Minibinder variants against a Protein NO VEIN C-terminal domain-containing protein

The target is the Protein NO VEIN C-terminal domain-containing protein from Macrococcus caseolyticus.

Target sequence: MRLDALGILDNAVIPDKKRVVTIIEGTPSSRVPGEFSRRSPYKRNYIKDTIVNLKTGFSGEQLVMDYEVKRLKKSGYAERIEHVSLTDDSLGYDLLSFEEDGRYRYIEVKTTKFNISSSGSYYISANELKCAQNKNYWIYYVVDVESDNPKLYLMKNPFKDKQIHLEPISYKVNFKL

Starting binder sequence: MVPLRNYSRRELAAFSLADLEQLIARPTDPIYLVKLQQHYVGNRWPERFARARAARAAGLPPQ

Co-folded model of the target and the binder:
């Protein structure tokens, strides 16, 4: 098959979905997140780490794309969903989807391969936060993406919710010479 | 034949699947190769996405 010869099955997406995806609506509200181990890339494997991160993120985006197509199948909007980050990754969201009433739903996908159960974290950019201020913005959080039973958390604009804790990570310094 | 270089995401959206296959077969950068392969998979229904973009441009989806 052409897909095998091009290495697509290995690098781009898990091609066949005989998996059961557990859908969870809402932001988990019961606990303050615990301590997180931060992971830094080791210098010797930058390329492999980058490839793994690209595969993980794309796998989550494809899982969400499949879910949105199913969710909107009867409403007639399924054929209009766009995976916009494929053509423009500066928009602050990954999918342009719909509410069942036809309003746009702007979806950012965050993905982990780890099986977490009580708390989680993800990184957001300033551009993503700007989108959240002005759009019907959703975070879809994909957990355990490589397993036979991933979990998909559907979080409507969680940044308006005081239960979310934002932690600054870095600052860009601009200056003139 | 498609020139061998790193194309932007917007440029890749204009390529046919056959053009993308040529690029995938001749890569020079392993990270870029993964991005090409993912674009191929994500865009394997280019007529569907073109119709969705045209409907959006015509104002067909509600705001």
């Amino acid at each position: 098959m052409r897909l095998d010869a091009l290495g697509i099955l290995d690098n781009a997406v898990i091609p066949d979905k005989k998996r059961v995806v557990t859908i969870i609506e809402g932001t988990p509200s019961s606990r303050v997140p615990g301590e997180f181990s931060r992971r830094s890339p080791y210098k010797r494997n930058y390329i492999k780490d980058t490839i793994v991160n690209l595969k993980t993120g794309f796998s989550g985006e494809q899982l969400v794309m499949d879910y949105e197509v199913k969710r909107l199948k009867k409403s007639g909007y399924a054929e209009r969903i766009e995976h916009v980050s494929l053509t423009d990754d500066s928009l602050g969201y990954d999918l342009l989807s719909f509410e069942e009433d036809g309003r746009y739903r702007y979806i950012e996908v965050k993905t982990t391969k780890f099986n977490i159960s009580s708390s989680g974290s993800y990184y957001i950019s300033a551009n993503e936060l700007k989108c959240a201020q002005n759009k019907n913005y959703w975070i879809y959080y994909v957990v355990d993406v490589e397993s036979d039973n991933p979990k998909l958390y559907l979080m409507k604009n969680p940044f308006k919710d005081k239960q979310i804790h934002l932690e600054p990570i870095s600052y860009k310094v601009n200056f003139k010479l | 034949m498609v020139p061998l270089r790193n194309y932007s995401r917007r440029e890749l959206a204009a390529f046919s699947l056959a053009d993308l296959e040529q690029l995938i077969a001749r890569p020079t950068d392993p990270i870029y190769l993964v991005k090409l392969q993912q674009h191929y998979v994500g865009n394997r229904w280019p007529e569907r996405f073109a119709r969705a973009r045209a409907a959006r441009a015509a104002g067909l989806p509600p705001q």

All structures and binding outcomes here are computer predictions, not measurements.

The first variant carries Arg44Lys, in helix 3 of the binder. The starting design, which serves as the baseline, has no reliable pose, so Arg44 has no known partners. Predicted affinity is lower. The variant also lacks a dependable pose, leaving no contacts to explain the drop, and the mutation is discarded.

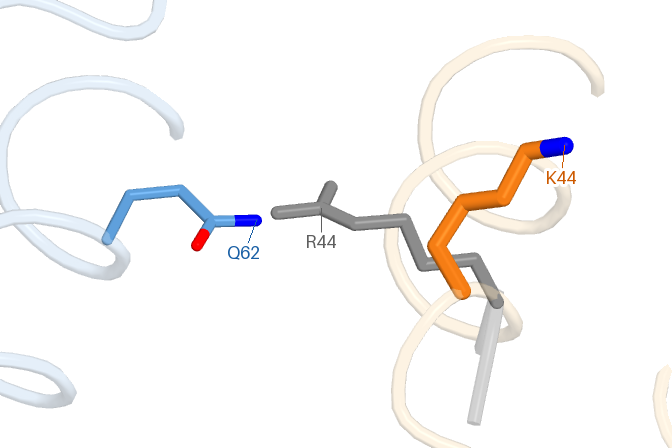
Arg44Lys near target Gln62, with the old side chain in gray, the new one in orange and target residues in blue. Throughout, dashed lines are the polar contacts of just the one model drawn; a bond that most other predictions lack is treated as absent in the text.

Gln37Thr changes another helix 3 residue whose contacts cannot yet be assigned. Computed binding goes down, and Gln37 stays. The binder's placement remains uncertain; threonine is a poorer helix former than glutamine, but that is only a possible cause.

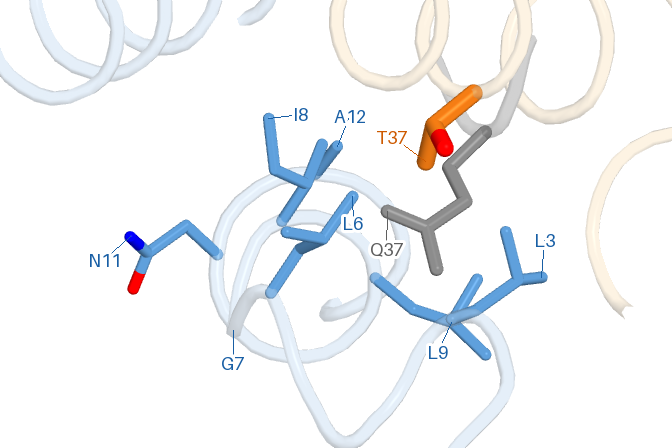
Gln37Thr with target Leu3, Leu6, Ile8 and Leu9.

Gln38Met alters the neighboring position, likewise without established contacts. Predicted affinity increases greatly. The binder now takes up a well-defined pose, with Met38 against target Leu54 and Phe58. A flexible, nonpolar side chain probably suits this hydrophobic helix face better than a polar amide and helps anchor the binder. This variant becomes the baseline.

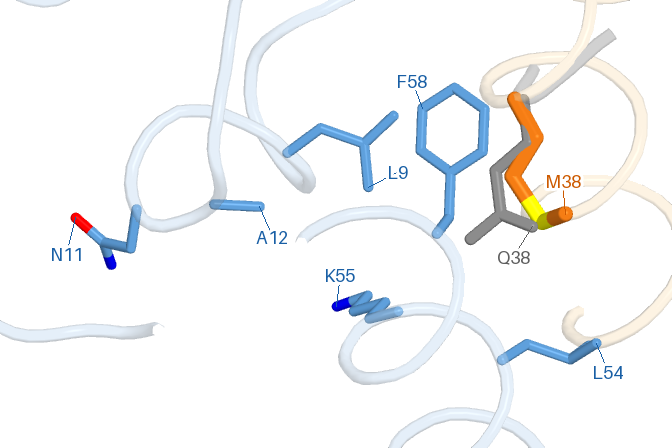
Gln38Met with target Leu9, Leu54, Lys55 and Phe58.

Trp45Arg replaces a helix 3 tryptophan that hydrogen bonds to target Gln62 and lies against Met65, Asp66 and Val69. The mutation is predicted to be strongly deleterious. The defined pose is lost, suggesting that this baseline depends on the broad indole ring to hold it in place. Trp45 is retained.

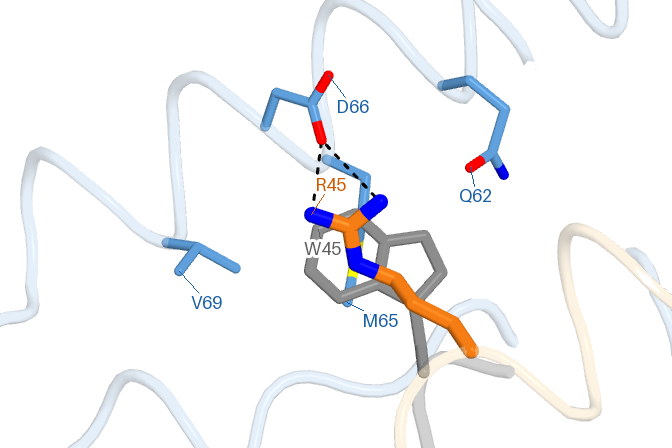
Trp45Arg with target Gln62, Met65, Asp66 and Val69.

Pro27Thr falls in a binder loop, where the proline makes no lasting contact with the target. Computed binding goes up. Thr27 also stays off the target, but binder Arg48 gains a salt bridge to target Asp16, while binder Arg9 stops resting on target Asp88. The effect is probably indirect, perhaps through a loop that lets the helices settle differently. The mutation joins the baseline.

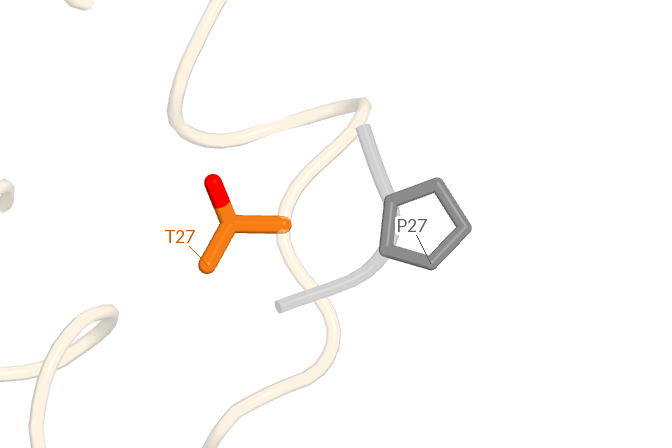
Pro27Thr, with no target residue near enough to be shown.

Trp45Arg is tried again with Thr27 in place, the tryptophan still touching target Gln62, Met65, Asp66 and Val69. Predicted affinity is much lower. Once more the binder has no reliable pose, so the loop change evidently does not make up for the missing ring, and the baseline stands.

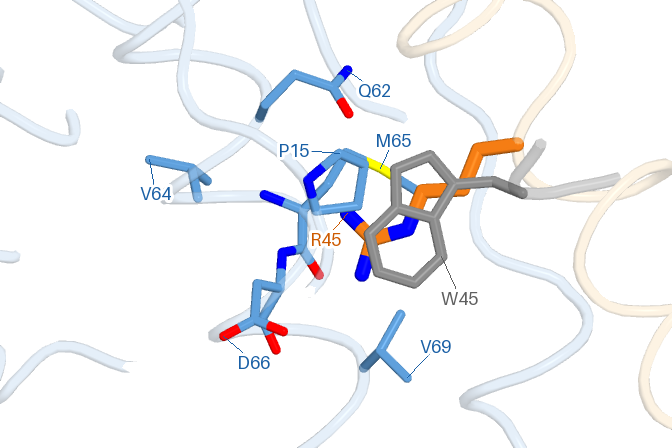
Trp45Arg laid onto the earlier design's pose, with target Gln62, Met65, Asp66 and Val69.

The next variant combines Trp45Arg with Pro46Arg. Trp45 has the same target partners as before, and Pro46, next to it in helix 3, has no persistent ones. Predicted affinity increases, and both mutations are carried forward. Arg45 hydrogen bonds to target Gln62, packs against Met65 and forms a salt bridge with Asp66, while Arg46 only grazes Thr87. Binder Phe49 gains packing on target Met65 and Ile81, and binder Arg53 on target Glu79. Binder His39 loses a hydrogen bond to the target's Leu86 backbone, binder Val41 leaves target Gln62, and the Arg48 salt bridge disappears.

Only Pro46Arg separates this variant from the previous one, so it accounts for the rescue. Proline cannot donate a backbone hydrogen bond, and removing it probably lets helix 3 lie better along the target.

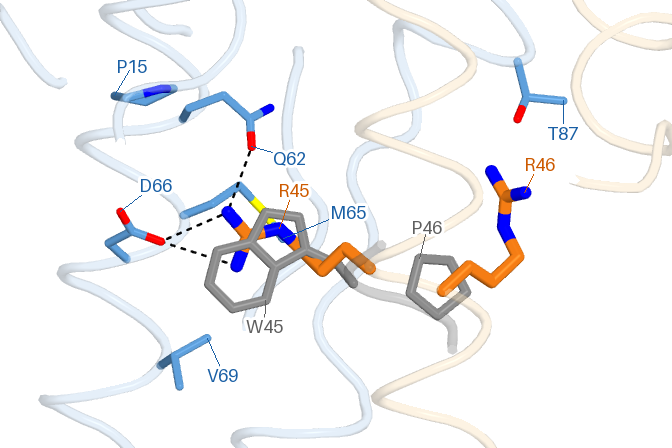
Trp45Arg and Pro46Arg with target Gln62, Met65, Asp66, Val69 and Thr87.

Gln37Glu puts a negative charge on a binder residue that rests against Leu9 in a target loop. The mutation is predicted to be neutral and is not kept. Glu37 touches both Ile8 and Leu9 of the target. The two side chains are nearly the same shape, which probably preserves the packing, and the charge finds no partner.

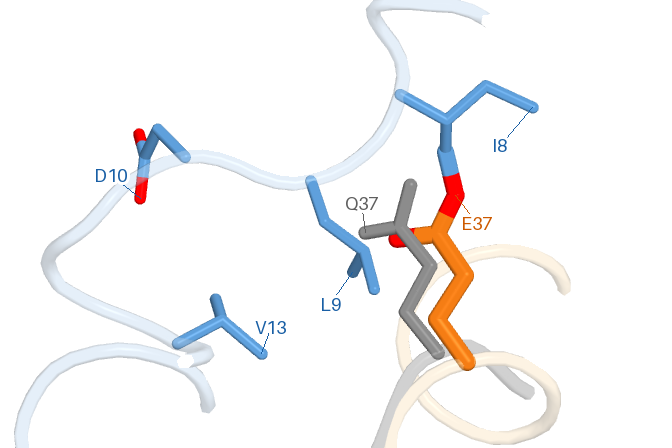
Gln37Glu with target Ile8, Leu9, Asp10 and Val13.

Arg9Leu lies in binder helix 1. The arginine hydrogen bonds to the backbone of target Ser85, packs against Leu86, Thr87 and Asp89, and forms a salt bridge with Asp89. Computed binding holds about steady, so Arg9 stays. Leucine gives up the polar bonds but covers target Leu86 through Asp89, and binder Glu21 gains a salt bridge to target Arg2. These gains may offset the losses, or the arginine's bonds may be worth little in competition with water.

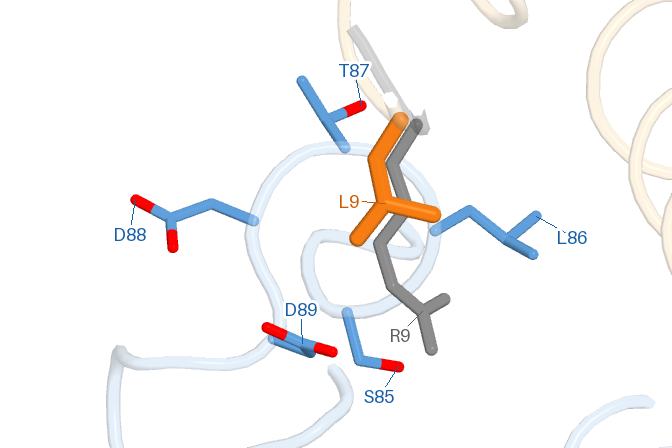
Arg9Leu with target Ser85, Leu86, Thr87, Asp88 and Asp89.

Phe49Arg replaces a helix 3 ring that sits against target Met65, Val69, Glu79 and Ile81. Predicted affinity decreases. Arg49 hydrogen bonds to the target backbone at Ala78, Glu79 and Ile81, but keeps its packing only with Glu79. The new bonds apparently do not repay the loss of hydrophobic contact, and the baseline keeps Phe49.

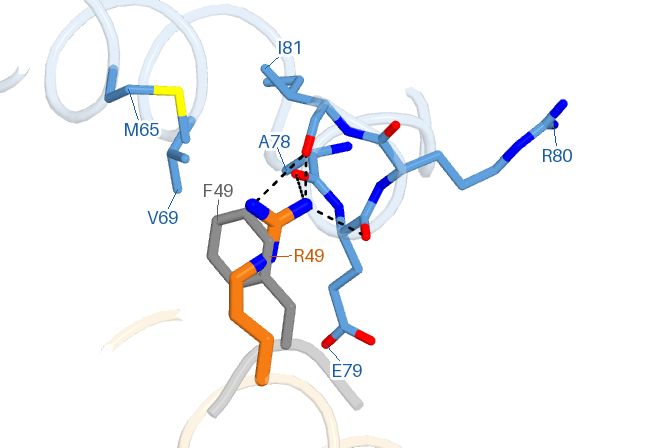
Phe49Arg with target Met65, Val69, Ala78, Glu79 and Ile81.

Ala13Ser adds a hydroxyl to a helix 1 residue that just brushes target Thr87. Predicted affinity is essentially unchanged, and the mutation is left out. Ser13 packs against Thr87 and hydrogen bonds to it, and binder His39 regains its bond to the target's Leu86 backbone. Such bonds may do little more than replace those made with water.

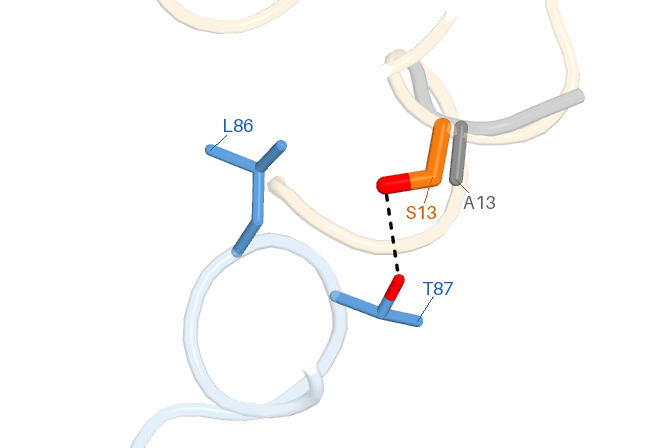
Ala13Ser with target Leu86 and Thr87.

Phe49Trp enlarges the binder ring that contacts target Met65, Val69, Glu79 and Ile81. The change is predicted to be deleterious and is dropped. Trp49 touches the same residues, so the contacts alone do not explain the result. The bulkier indole may fit less comfortably in a site that phenylalanine already fills.

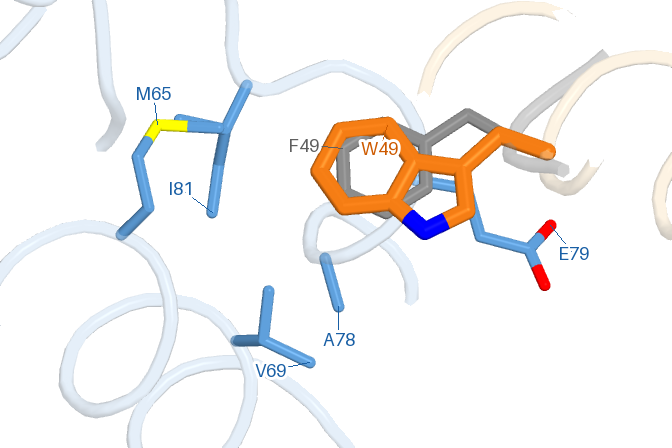
Phe49Trp with target Met65, Val69, Ala78, Glu79 and Ile81.

Ile31Arg and Tyr40Lys are made together in helix 3, where Ile31 packs against target Ile47 and Thr50, and Tyr40 against target Leu3. Computed binding goes down, and neither is kept. Arg31 holds only Thr50, Lys40 has no stable partner, and the pose shifts. Binder Arg10 gains a backbone hydrogen bond with target Thr87, and binder Met38 reaches target Leu86. Putting charges in place of hydrophobic contacts is the likely cost, though it cannot be assigned to either mutation.

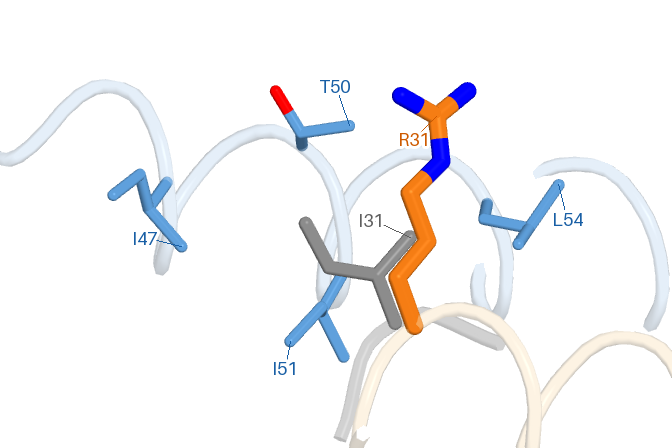
Ile31Arg with target Ile47, Thr50, Ile51 and Leu54.

Another variant pairs Glu21Ile with Arg45Met. Glu21, in binder helix 2, skims target Leu3 and Leu6, while Arg45 engages target Gln62, Met65 and Asp66. Together they are predicted to be neutral, leaving the baseline as it is. Ile21 packs against target Ile8, Met45 keeps only Met65, and binder Met38 adds target Leu86. Either the polar bonds of Arg45 are dispensable once Pro46 is gone, or the new packing compensates for them.

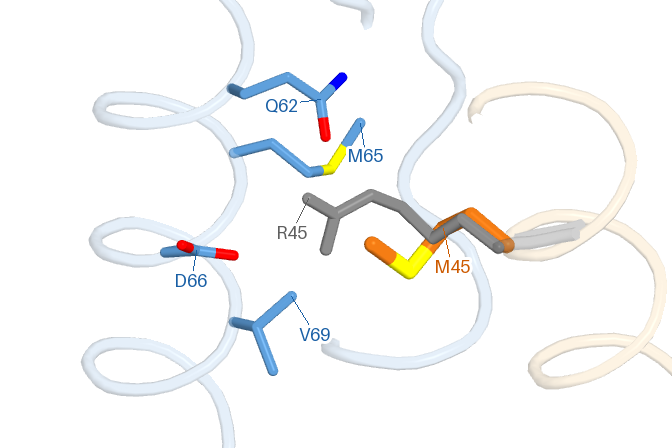
Arg45Met with target Gln62, Met65, Asp66 and Val69.

Ile31Val shortens the binder side chain that meets target Ile47 and Thr50. Predicted affinity stays about the same, and Ile31 remains. Val31 lies against target Thr50 and Ile51, and binder Val41 picks up target Gln62. Trading one isoleucine partner for another suggests that either branched, nonpolar residue can serve here.

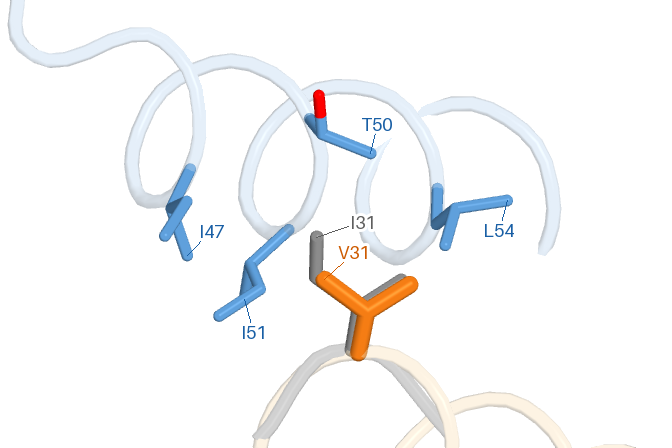
Ile31Val with target Ile47, Thr50, Ile51 and Leu54.

Ala13Met is combined with Phe49Trp. Ala13 has only glancing contact with target Thr87, and Phe49 rests on target Met65, Val69, Glu79 and Ile81. Predicted affinity decreases sharply, and the pair is discarded. Met13 packs against Thr87, and Trp49 keeps the ring's partners. Binder Arg9 gains a hydrogen bond to the target's Leu86 backbone, but binder Arg10 loses target Thr87 and its salt bridge with Asp88, and binder Arg53 loses its hydrogen bond to the target's Glu79 backbone. Phe49Trp alone costs less, so Met13 probably adds to the penalty, perhaps by crowding helix 1 against the target.

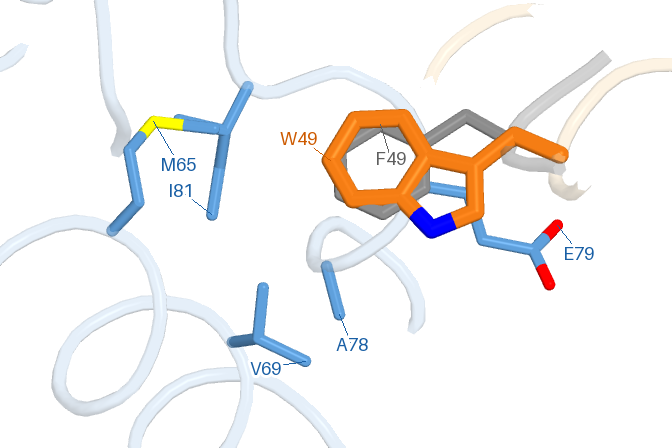
Phe49Trp with target Met65, Val69, Ala78, Glu79 and Ile81.

Glu21Lys reverses the charge of the helix 2 residue that lightly touches target Leu3 and Leu6. Computed binding shows no real change, so the mutation is not adopted. Lys21 makes no sustained contact; binder Ile31 gains target Ile51, and binder Arg10 slips off target Thr87. Position 21 seems too peripheral for its charge to matter much.

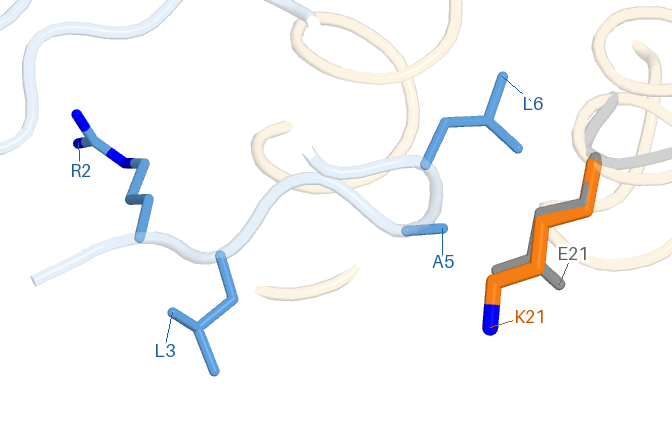
Glu21Lys with target Arg2, Leu3, Ala5 and Leu6.

Met38Arg and Arg46Gln both change helix 3. In the baseline, Met38 packs against target Phe58, and Arg46 scarcely reaches target Thr87. Predicted affinity is lower, and the baseline is unchanged. Arg38 touches target Phe58 and Leu86, forms a salt bridge with Glu61 and hydrogen bonds to Ser85, while Gln46 bonds to the target's Ile81 backbone. Binder His39 and Val41 regain contacts, but binder Val34, Lys35 and Arg10 lose their packing on target Ile51, Leu54 and Thr87, respectively. A charge at position 38 may unsettle the hydrophobic patch, although the two mutations cannot be separated.

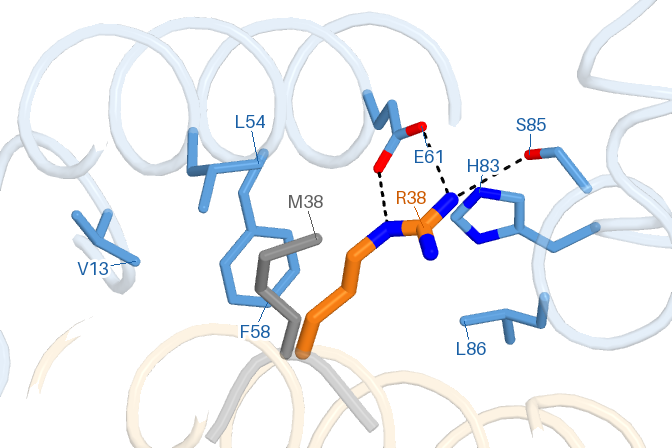
Met38Arg with target Leu54, Phe58, Glu61, Ser85 and Leu86.

Arg45Trp comes with Gln63Arg. Arg45 contacts target Gln62, Met65 and Asp66, whereas Gln63, at the binder's C terminus, has no regular partner. The pair is predicted to be neutral and is not carried forward. Trp45 keeps Gln62 and Met65 and exchanges the Asp66 salt bridge for packing on Val69, while Arg63 stays clear of the target. Binder Arg9, Met38 and Val41 gain contacts, and binder Arg10 loses target Thr87 and Asp88. With Arg46 present, tryptophan and arginine appear about equally suitable at position 45.

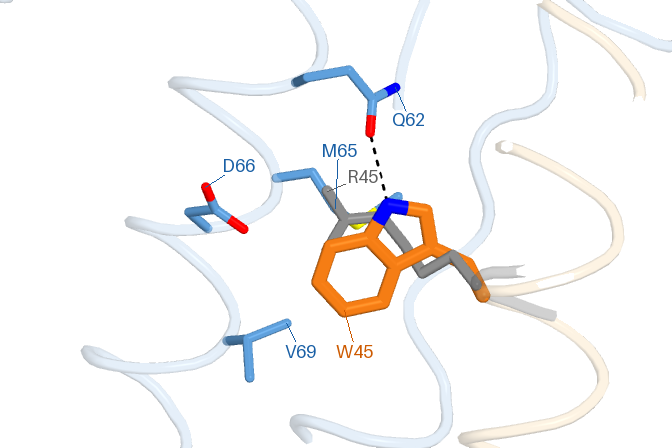
Arg45Trp with target Gln62, Met65, Asp66 and Val69.

The best design overall carries Pro27Thr, Gln38Met, Trp45Arg and Pro46Arg. Its predicted affinity is much higher than that of the start, and its interface is modelled with confidence.

Final binder sequence: MVPLRNYSRRELAAFSLADLEQLIARTTDPIYLVKLQMHYVGNRRRERFARARAARAAGLPPQ

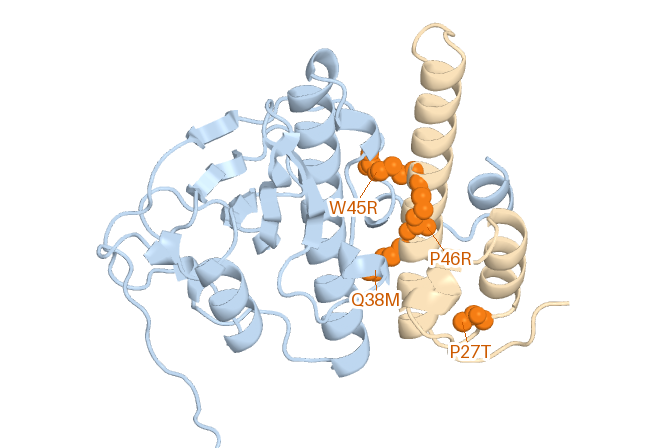
The final complex, with the target in pale blue, the binder in pale orange and side chains that differ from the start as orange spheres.

Against this target, the predictions favor a binder that lays helix 3 along a largely hydrophobic surface. Binder Met38 on target Phe58 is the clearest preference, supported by binder Val34, Lys35 and Val41 along target Ile51, Leu54, Lys55 and Phe58. Binder position 31 takes isoleucine or valine near target Thr50, while binder Ile24, Gln37 and Tyr40 cover target Ile8, Leu9 and Leu3. At binder position 49, phenylalanine is preferred for the site formed by target Met65, Val69 and Ile81.

Binder position 45 favors a long or bulky side chain that reaches target Met65, with arginine succeeding only once Pro46 is replaced. Threonine is also favored over proline at binder position 27, away from the interface. Around the edges, binder Arg9, Arg10 and Arg56 pair with target Asp89, Asp88 and Glu79, though leucine does as well at position 9.

The predictions argue against arginine or tryptophan at binder position 49 and, less certainly, against a bulky residue at 13 or charges at 31, 38 and 40. Added hydrogen bonds and salt bridges do not by themselves raise predicted affinity, particularly when they come at the expense of hydrophobic packing.